Antibody design against BolA-like protein 1

The target was BolA-like protein 1 from the Colletotrichum spaethianum species complex: MSSATPVEDAIRTKVTAAFSPTTLEIYNDSHLHSHHKAMAGSTSKETHFRLVITSEAFKSKMQSARHRMVYALLREEMAREGGIHALQLKTLTPEEEERQKAKKAAEAQSSEDSA

The starting Fv (heavy chain HC and light chain LC, each numbered sequentially) was: VH: QVQLQQSGPGLVKPSGTLSLTCAVSGASITNLVILSWVRQSPGRGLEWIGGILDGEITNYSPSLKSRVTMSVDQPKNQFSLHLTSVTAADTAVYYCARRYNGKSYWGQGTLVTVSS VL: DIQLTQSPSSLSVSVGDRVTITCRASQAIDFLLAWYQQKPGKAPKLLLYAVDNLESGVPSRFSGSGSGTDFTLTISSLQPEDFATYYCQHRYFQWFFGGGTKVEIK

Predicted starting complex, target first:
Amino acid sequence: MSSATPVEDAIRTKVTAAFSPTTLEIYNDSHLHSHHKAMAGSTSKETHFRLVITSEAFKSKMQSARHRMVYALLREEMAREGGIHALQLKTLTPEEEERQKAKKAAEAQSSEDSA
Amino acid sequence: QVQLQQSGPGLVKPSGTLSLTCAVSGASITNLVILSWVRQSPGRGLEWIGGILDGEITNYSPSLKSRVTMSVDQPKNQFSLHLTSVTAADTAVYYCARRYNGKSYWGQGTLVTVSS
Amino acid sequence: DIQLTQSPSSLSVSVGDRVTITCRASQAIDFLLAWYQQKPGKAPKLLLYAVDNLESGVPSRFSGSGSGTDFTLTISSLQPEDFATYYCQHRYFQWFFGGGTKVEIK
């Protein structure tokens, strides 16, 4: 049986194999861009993705280097006709992810207390 | 603590089936986890047999693909290896492994001898 | 298939020596390179992943470098516990191991 989402499946498999992430969120935004000029003539339903990847492999690397690692990994999916046209990345270390969670929790508590 | 405990017979007859199980304690075996079987012999060194990604996606070494299956028993937190039609060339120490968050934990190893 | 060629196949060295082991891939493998240490009778232990990321609990005397097809593991000052066999590995959909490098006491 073939997958209904072969590009998403490839992303999940490749990113998990390469980065051993603690968080992997894959969002297919292709339907939001079906009328976009860059999509003229495309029939693919898997062209626009947002990824959130948390991995220790990103330790001590600047955002540009992390993004290059992901682009290199997904080169085939980005290069082929009908493949990934746009790819947005949020790349974190586990420590960075924990800091973001703590910041959001503090902001939520502050808002609740002032109400 | 994450621990991997292997079990299964150490002696298998030619043309039989090699079957090993790896029990994982202290951690899950699904959700962004990579489970693997690797073997090691004097003539071949370390050889990857196959793996299970995220508890469901299997990927096998091309040279062994026709003879190998791997499975997960999630309730028991275990995963297994089956290699059919074995010959003396399959004699090796077999290891299971679990990788998550860049950390790898290995089983203790099981010497499997293929002999009459 | 990816073929990984390690050199040298063995080294005779002394405590305190700087040790360098190389791994050459038959084609470009980007950052998908790991290093393992194995002692007799034990399972391999991961040292480095993604070329230069130290696994938790691994001493900082171990380091990795390289890109494309040529990769290096360095032990800056060999300790008695570092006598072992070292393997490089390409980790992706399929895994390929180098032939190993045995580091022995001189």

All structures and binding effects were computed, not measured.

Step 1. Replacing HC glycine 102 to aspartate and LC leucine 32 to lysine gave a design predicted to fall far below the incumbent, the starting Fv. In CDR-H3, Asp102 still hydrogen-bonded to target Ser20, as the glycine backbone had. In CDR-L1, Leu32 had packed against target Ala18, which Lys32 only grazed. CDR-H3 also lost its packing on target Thr22. Either new charge may have been a poor fit for these uncharged neighbours.

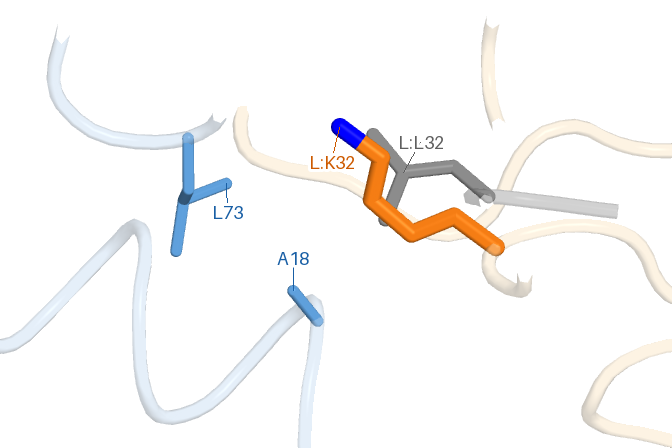
LC leucine 32 to lysine near target Ala18 and Leu73, with the old side chain gray, the new one orange and target residues blue. In every panel, a dashed line is a polar contact in that particular model; the discussion ignores those that don't recur across predictions.

Step 2. The variant LC phenylalanine 93 to tyrosine was predicted to lower affinity. This CDR-L3 ring kept its packing on target Thr13, added Ala10 and Lys14, and hydrogen-bonded to Glu77. The extra contacts did not explain the decline, and Phe93 stayed.

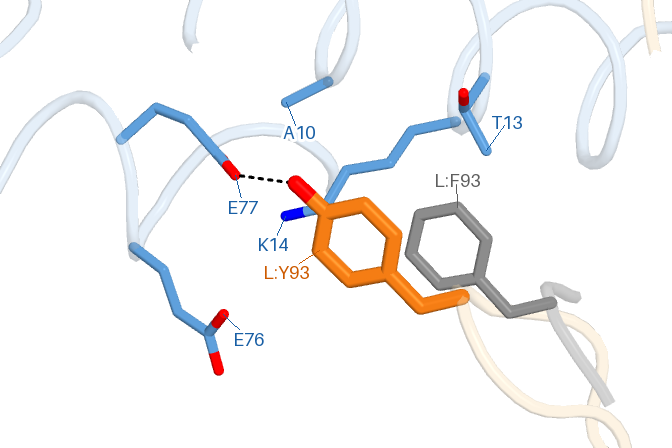
LC phenylalanine 93 to tyrosine among target Ala10, Thr13, Lys14 and Glu77.

Step 3. Changing LC arginine 91 to asparagine seemed to help in the prediction, and this design became the incumbent. Both CDR-L3 side chains only brushed target Ala17, so contacts offered no explanation. Removing a bulky charged group with no partner on the target may have been beneficial in itself.

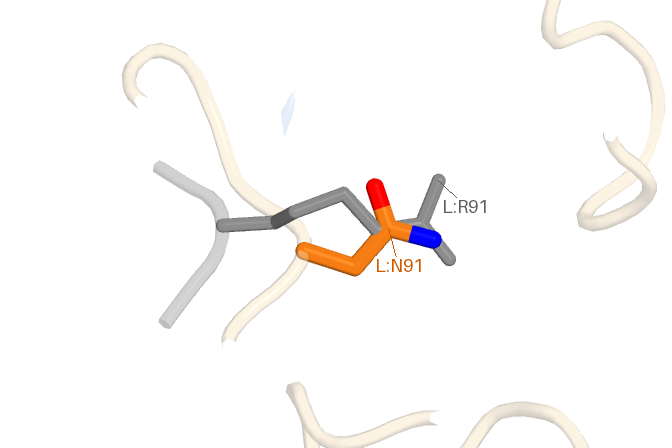
LC arginine 91 to asparagine, with no target residue close enough to be drawn.

Step 4. As for HC aspartate 54 to leucine with LC aspartate 30 to glutamate, the model indicated tighter binding, and both were carried forward. In CDR-H2, Asp54 had made no stable contact, whereas Leu54 lay against target Arg12, Thr13 and Thr16, whose carbon-rich portions could suit a nonpolar side chain. In CDR-L1, Asp30 had by then only skimmed target Ala72, and Glu30 found no lasting partner. The backbone of HC Gly102 also gained a hydrogen bond to that of target Phe19. Neither replacement was tested alone.

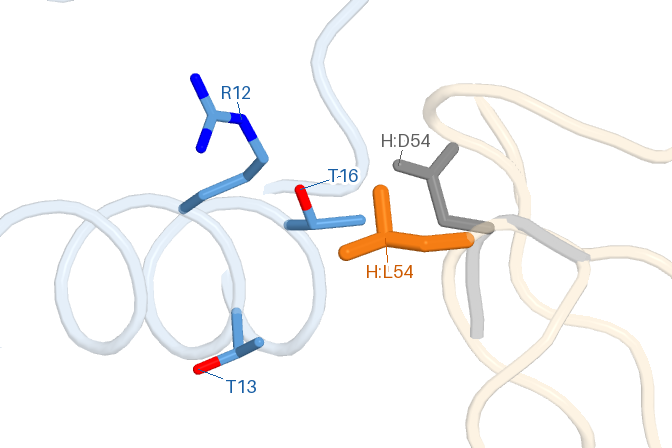
HC aspartate 54 to leucine beside target Arg12, Thr13 and Thr16.

Step 5. With HC tyrosine 100 to valine and HC asparagine 101 to glycine, predicted affinity fell. Tyr100 had rested on target Thr22, while valine hardly reached Ser20 and Pro21. Asn101 had packed on target Thr22 and Glu56 and hydrogen-bonded to Ser20 and the Glu56 backbone. Glycine kept only the backbone pairing with Ser20. Shrinking both CDR-H3 residues probably left too little side chain against this surface.

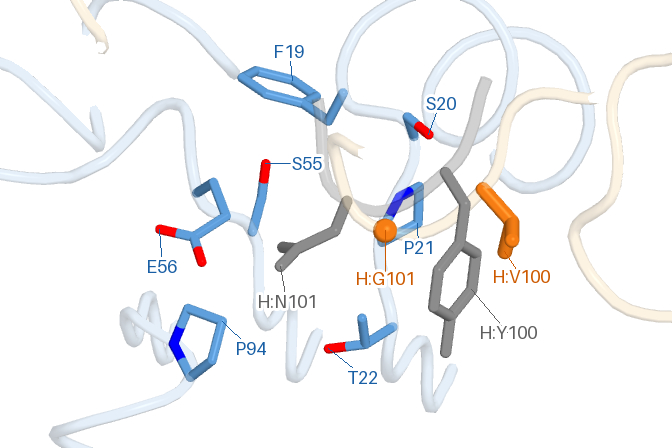
HC tyrosine 100 to valine and asparagine 101 to glycine near target Ser20, Pro21, Thr22 and Glu56.

Step 6. The replacement HC leucine 53 to glutamine roughly matched the incumbent in the prediction and was not adopted. Leu53, in CDR-H2, had covered target Thr13, Thr16 and Ala17, while the more polar glutamine retained only Thr16. A salt bridge appeared between LC Glu30 and target Arg75, possibly offsetting the lost packing.

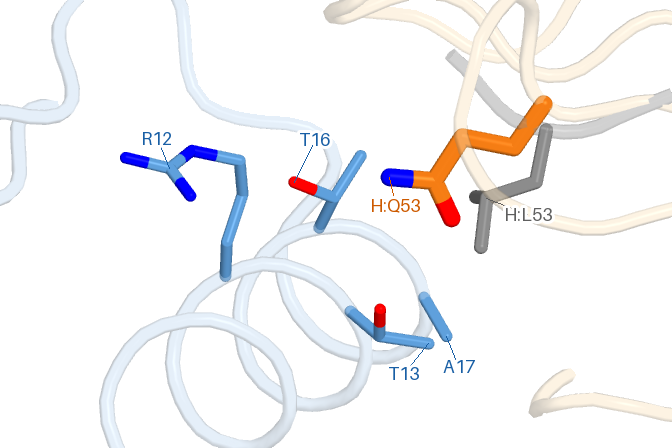
HC leucine 53 to glutamine beside target Thr13, Thr16 and Ala17.

Step 7. The variant LC phenylalanine 31 to methionine was computed to be strongly affinity-lowering. This CDR-L1 ring had sat against a hydrophobic patch formed by target Ala18, Phe19 and Met69. Methionine packed on target Lys61 instead, the binder shifted position, and HC Leu53 left target Thr13 and Thr16. The flat, rigid ring apparently anchored the complex in a way that a flexible nonpolar chain could not.

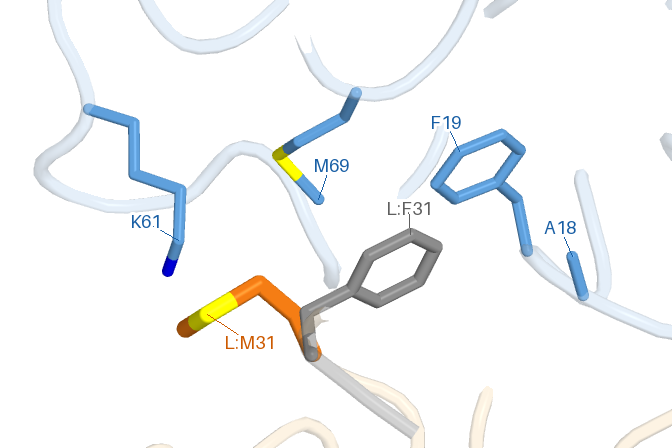
LC phenylalanine 31 to methionine with target Ala18, Phe19, Lys61 and Met69.

Step 8. Changing LC tyrosine 49 to phenylalanine and LC tyrosine 92 to histidine seemed to hurt predicted binding. Without its hydroxyl, framework residue 49 gave up a hydrogen bond and packing with target Glu56 and lay on Ala57. In CDR-L3, the smaller, more polar histidine traded the nonpolar target residues Ala17, Ala18 and Leu73 for Lys14. HC Arg99 also lost its hydrogen bonds to the target backbone. Either replacement could have been responsible.

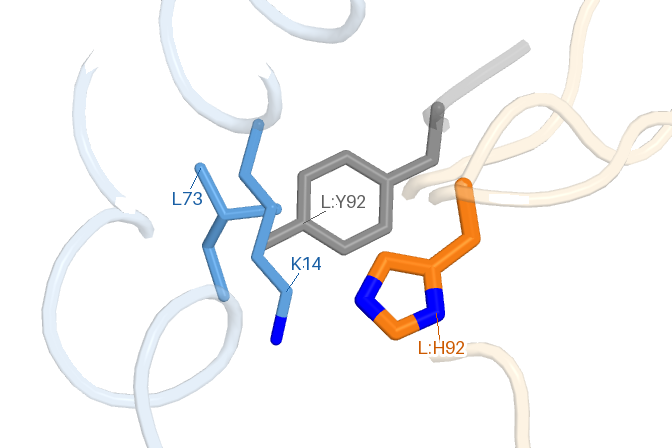
LC tyrosine 92 to histidine near target Lys14 and Leu73, with the old binder laid onto the new pose.

Step 9. For HC arginine 99 to glutamine with HC asparagine 101 to glycine, modelled binding was much looser. Arg99, in CDR-H3, had hydrogen-bonded to the backbone of target Ala17 and Ala18, near the end of a helix, where exposed carbonyls generally welcome a positive charge. The shorter, neutral glutamine only grazed target Ser20. Gly101 kept the backbone bonds to Ser20 but lost target Thr22 and Glu56, so both replacements removed contacts.

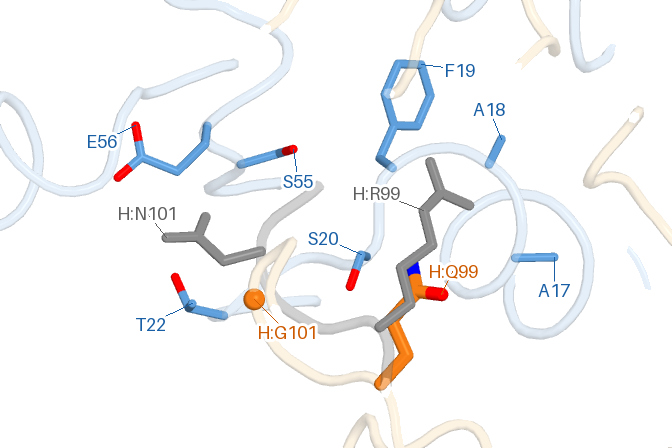
HC arginine 99 to glutamine and asparagine 101 to glycine near target Ala17, Ala18, Ser20, Thr22 and Glu56.

Step 10. With HC leucine 54 to isoleucine, predicted affinity stayed about where it was, and leucine was retained. The β-branched isomer held none of leucine's contacts with target Arg12, Thr13 and Thr16, although HC Glu56 picked up the first two. Packing from position 54 therefore looked dispensable, which cautioned against crediting it alone for step 4.

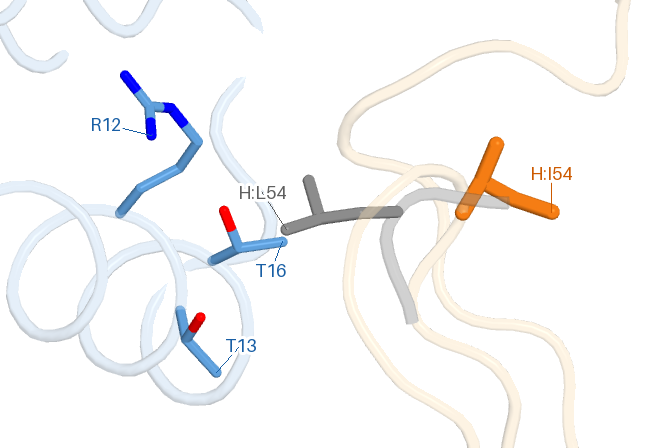
HC leucine 54 to isoleucine near target Arg12, Thr13 and Thr16.

Step 11. The pair HC leucine 53 to serine and HC asparagine 101 to lysine was predicted to underperform the incumbent by a wide margin. The small serine lost all of leucine's packing on the target helix. Lys101 kept target Thr22 and a hydrogen bond to Ser20, but lost the backbone pairing with Ser20 and, despite its complementary charge, its hold on Glu56. The separate costs were not resolved.

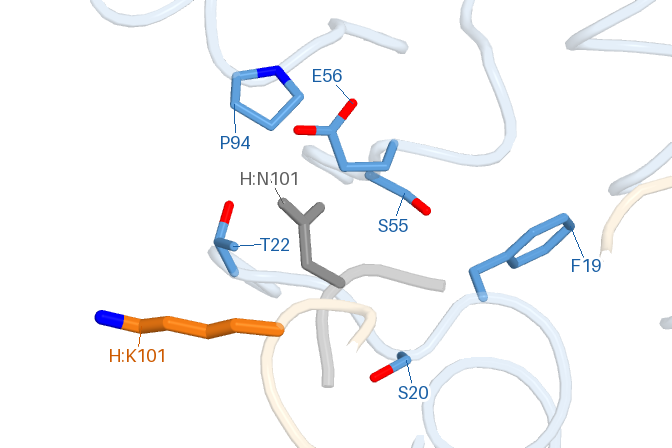
HC asparagine 101 to lysine near target Ser20, Thr22 and Glu56.

Step 12. The variant HC glutamate 56 to arginine plus HC arginine 99 to lysine was predicted to enhance affinity and became the incumbent. Neither residue at position 56, in CDR-H2, touched the target consistently. Lys99 preserved the positive charge and the hydrogen bonds to the backbone of target Ala17 and Ala18, and added packing on Ser20. LC Phe31 gained target Ala57 and Phe58, and LC Glu30 reached target Met69. The slimmer lysine may have allowed closer seating, though the charge reversal could also have contributed.

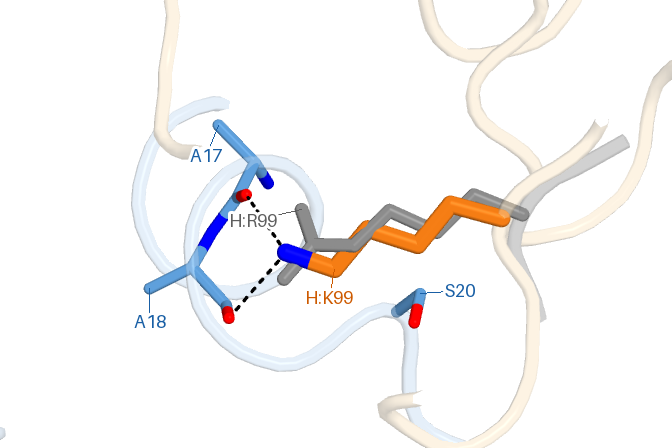
HC arginine 99 to lysine with target Ala17, Ala18 and Ser20.

Step 13. Changing HC lysine 99 to histidine and LC leucine 32 to tryptophan seemed, in the model, to hurt badly. Like glutamine before it, histidine missed the backbone of target Ala17 and Ala18 and only brushed Ser20, again suggesting a need for length and positive charge. The bulkier Trp32 stayed on target Ala18 and Phe19 but exchanged Met69 for Leu73, and it may have shared the blame.

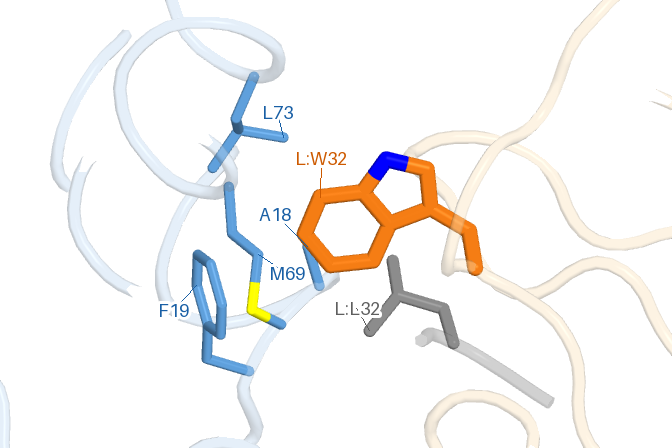
LC leucine 32 to tryptophan among target Ala18, Phe19, Met69 and Leu73.

Step 14. As for HC asparagine 101 to arginine with LC aspartate 52 to leucine, predicted binding was far weaker. Arg101 stayed on target Thr22 and formed a salt bridge with Glu56, but lost the hydrogen bonds to Ser20. In CDR-L2, Asp52 had hydrogen-bonded to target Ser60 and paired with Lys61, neither of which a leucine side chain could do. The new salt bridge apparently did not repay the combined losses.

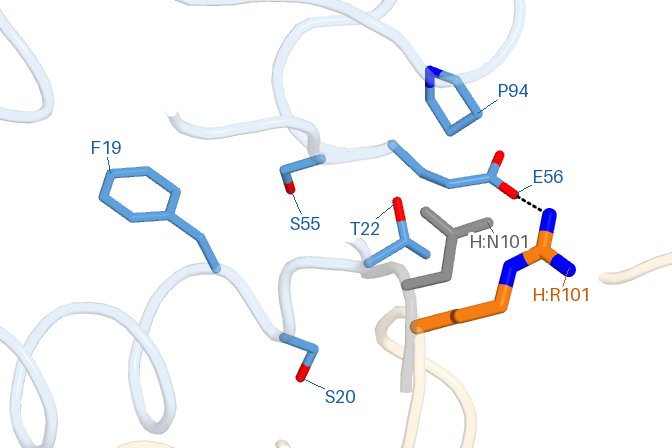
HC asparagine 101 to arginine near target Ser20, Thr22 and Glu56.

Step 15. With LC asparagine 53 to glutamine and LC asparagine 91 to arginine, computed affinity dropped. In CDR-L2, the longer amide kept its packing and hydrogen bond with target Lys59 but lost the bond to Ser60. Residue 91 remained at the margin, near target Ala17. Restoring arginine reversed the favorable replacement of step 3, so the decline could not be assigned to glutamine alone.

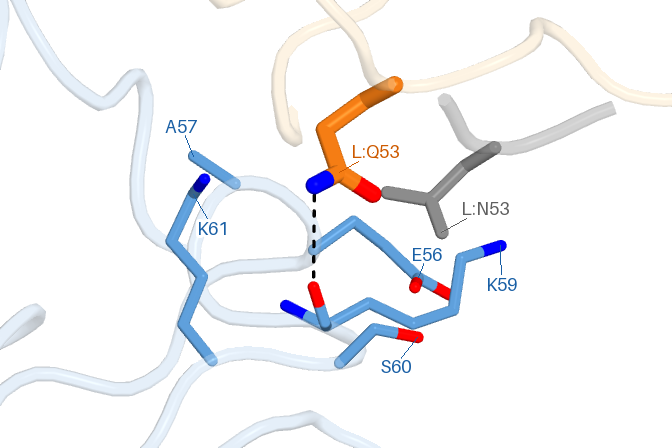
LC asparagine 53 to glutamine beside target Lys59, Ser60 and Lys61.

Step 16. The replacement HC glycine 102 to arginine stood far below the incumbent in the prediction. Arginine kept the hydrogen bond to target Ser20 and packed on Glu56, but the backbone pairing with Phe19 disappeared. HC Lys99 also released the backbone of target Ala17 and Ala18. Together with step 1, this suggested that CDR-H3 needed glycine's small size or flexibility to lie close to the target.

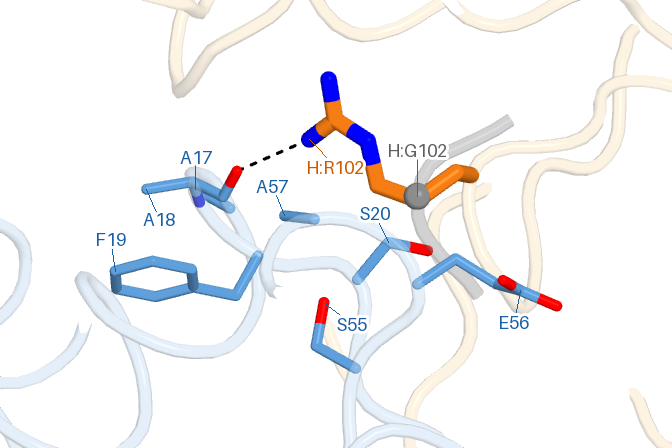
HC glycine 102 to arginine near target Phe19, Ser20 and Glu56.

Step 17. The variant LC asparagine 53 to threonine plus LC tyrosine 92 to proline was predicted to reduce affinity. Threonine packed on target Glu56 and Ala57 in place of hydrogen-bonding to Lys59 and Ser60. Proline lost the tyrosine's packing on target Ala17, Ala18 and Leu73, and hardly touched Lys14 and Ala17. HC Lys99 again lost its hydrogen bonds, and HC Arg56 came near the like-charged target Arg12. Any of these could have contributed.

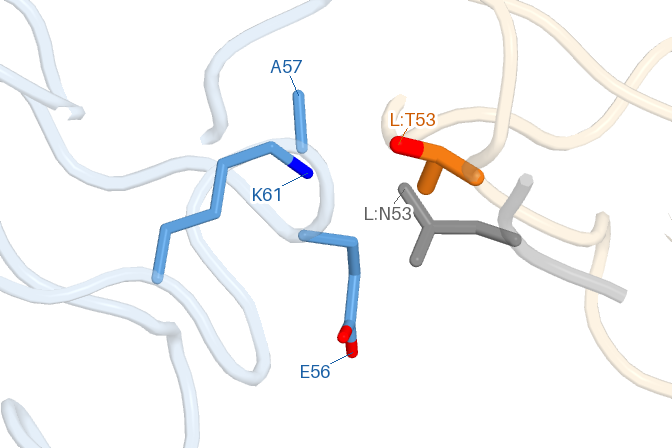
LC asparagine 53 to threonine near target Glu56, Ala57 and Lys61, with the old binder laid onto the new pose.

Step 18. Changing HC isoleucine 34 to glycine seemed to do next to nothing to predicted binding, and the incumbent stayed. This CDR-H1 position lost its packing on target Thr16 and Ala17, while LC Asn53 gained hydrogen bonds to the backbone of target Glu56 and Ala57. The isoleucine's contacts were apparently minor or readily compensated.

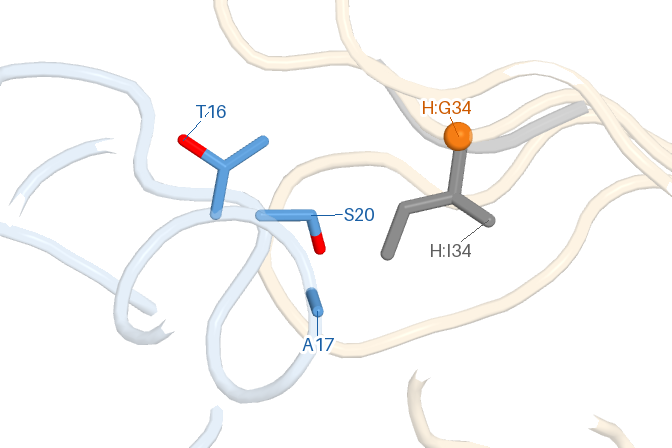
HC isoleucine 34 to glycine near target Thr16, Ala17 and Ser20.

The best design came from step 12 and was predicted to be far better than the start, with a confidently modelled interface. It carried HC Leu54, Arg56 and Lys99, and LC Glu30 and Asn91.

Its sequence was: VH: QVQLQQSGPGLVKPSGTLSLTCAVSGASITNLVILSWVRQSPGRGLEWIGGILLGRITNYSPSLKSRVTMSVDQPKNQFSLHLTSVTAADTAVYYCARKYNGKSYWGQGTLVTVSS VL: DIQLTQSPSSLSVSVGDRVTITCRASQAIEFLLAWYQQKPGKAPKLLLYAVDNLESGVPSRFSGSGSGTDFTLTISSLQPEDFATYYCQHNYFQWFFGGGTKVEIK

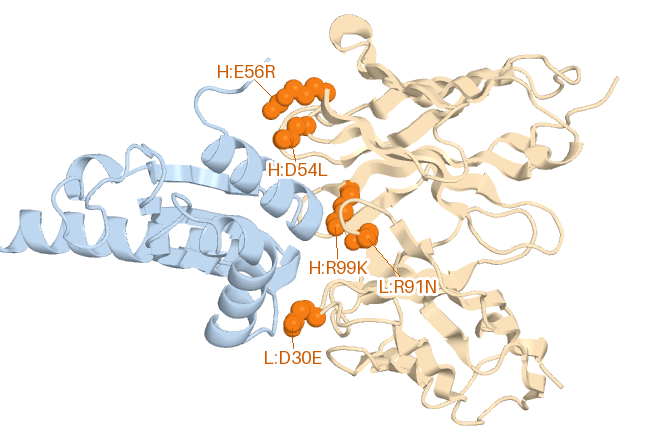
The final complex, with the target pale blue, the binder pale orange and side chains that differ from the start as orange spheres.

The predictions favored a binder that gripped the target's backbone from Ala17 to Ser20 and covered the hydrophobic patch around target Phe19 and Met69. The grip called for a long, positively charged donor at HC 99, a compact amide at HC 101 and glycine at HC 102. The patch called for phenylalanine at LC 31, with leucine beside it at LC 32. Around this core, the preferred design placed HC Tyr100 on target Thr22, LC Tyr92 on target Leu73 and LC Phe93 on target Thr13. It met the target's polar stretch from Glu56 to Lys61 with the hydroxyl of LC Tyr49, the acid of LC Asp52 and the amide of LC Asn53. HC 34, 53 and 54 each tolerated a replacement that reduced packing.

The clearest things to avoid, each tested alone, were methionine at LC 31, arginine at HC 102 or LC 91, and tyrosine at LC 93. Evidence at the other core and surrounding positions came from paired replacements and was less certain. Overall, the predictions favored preserving the hydrogen bonds to the target backbone over trading them for a new salt bridge or extra packing.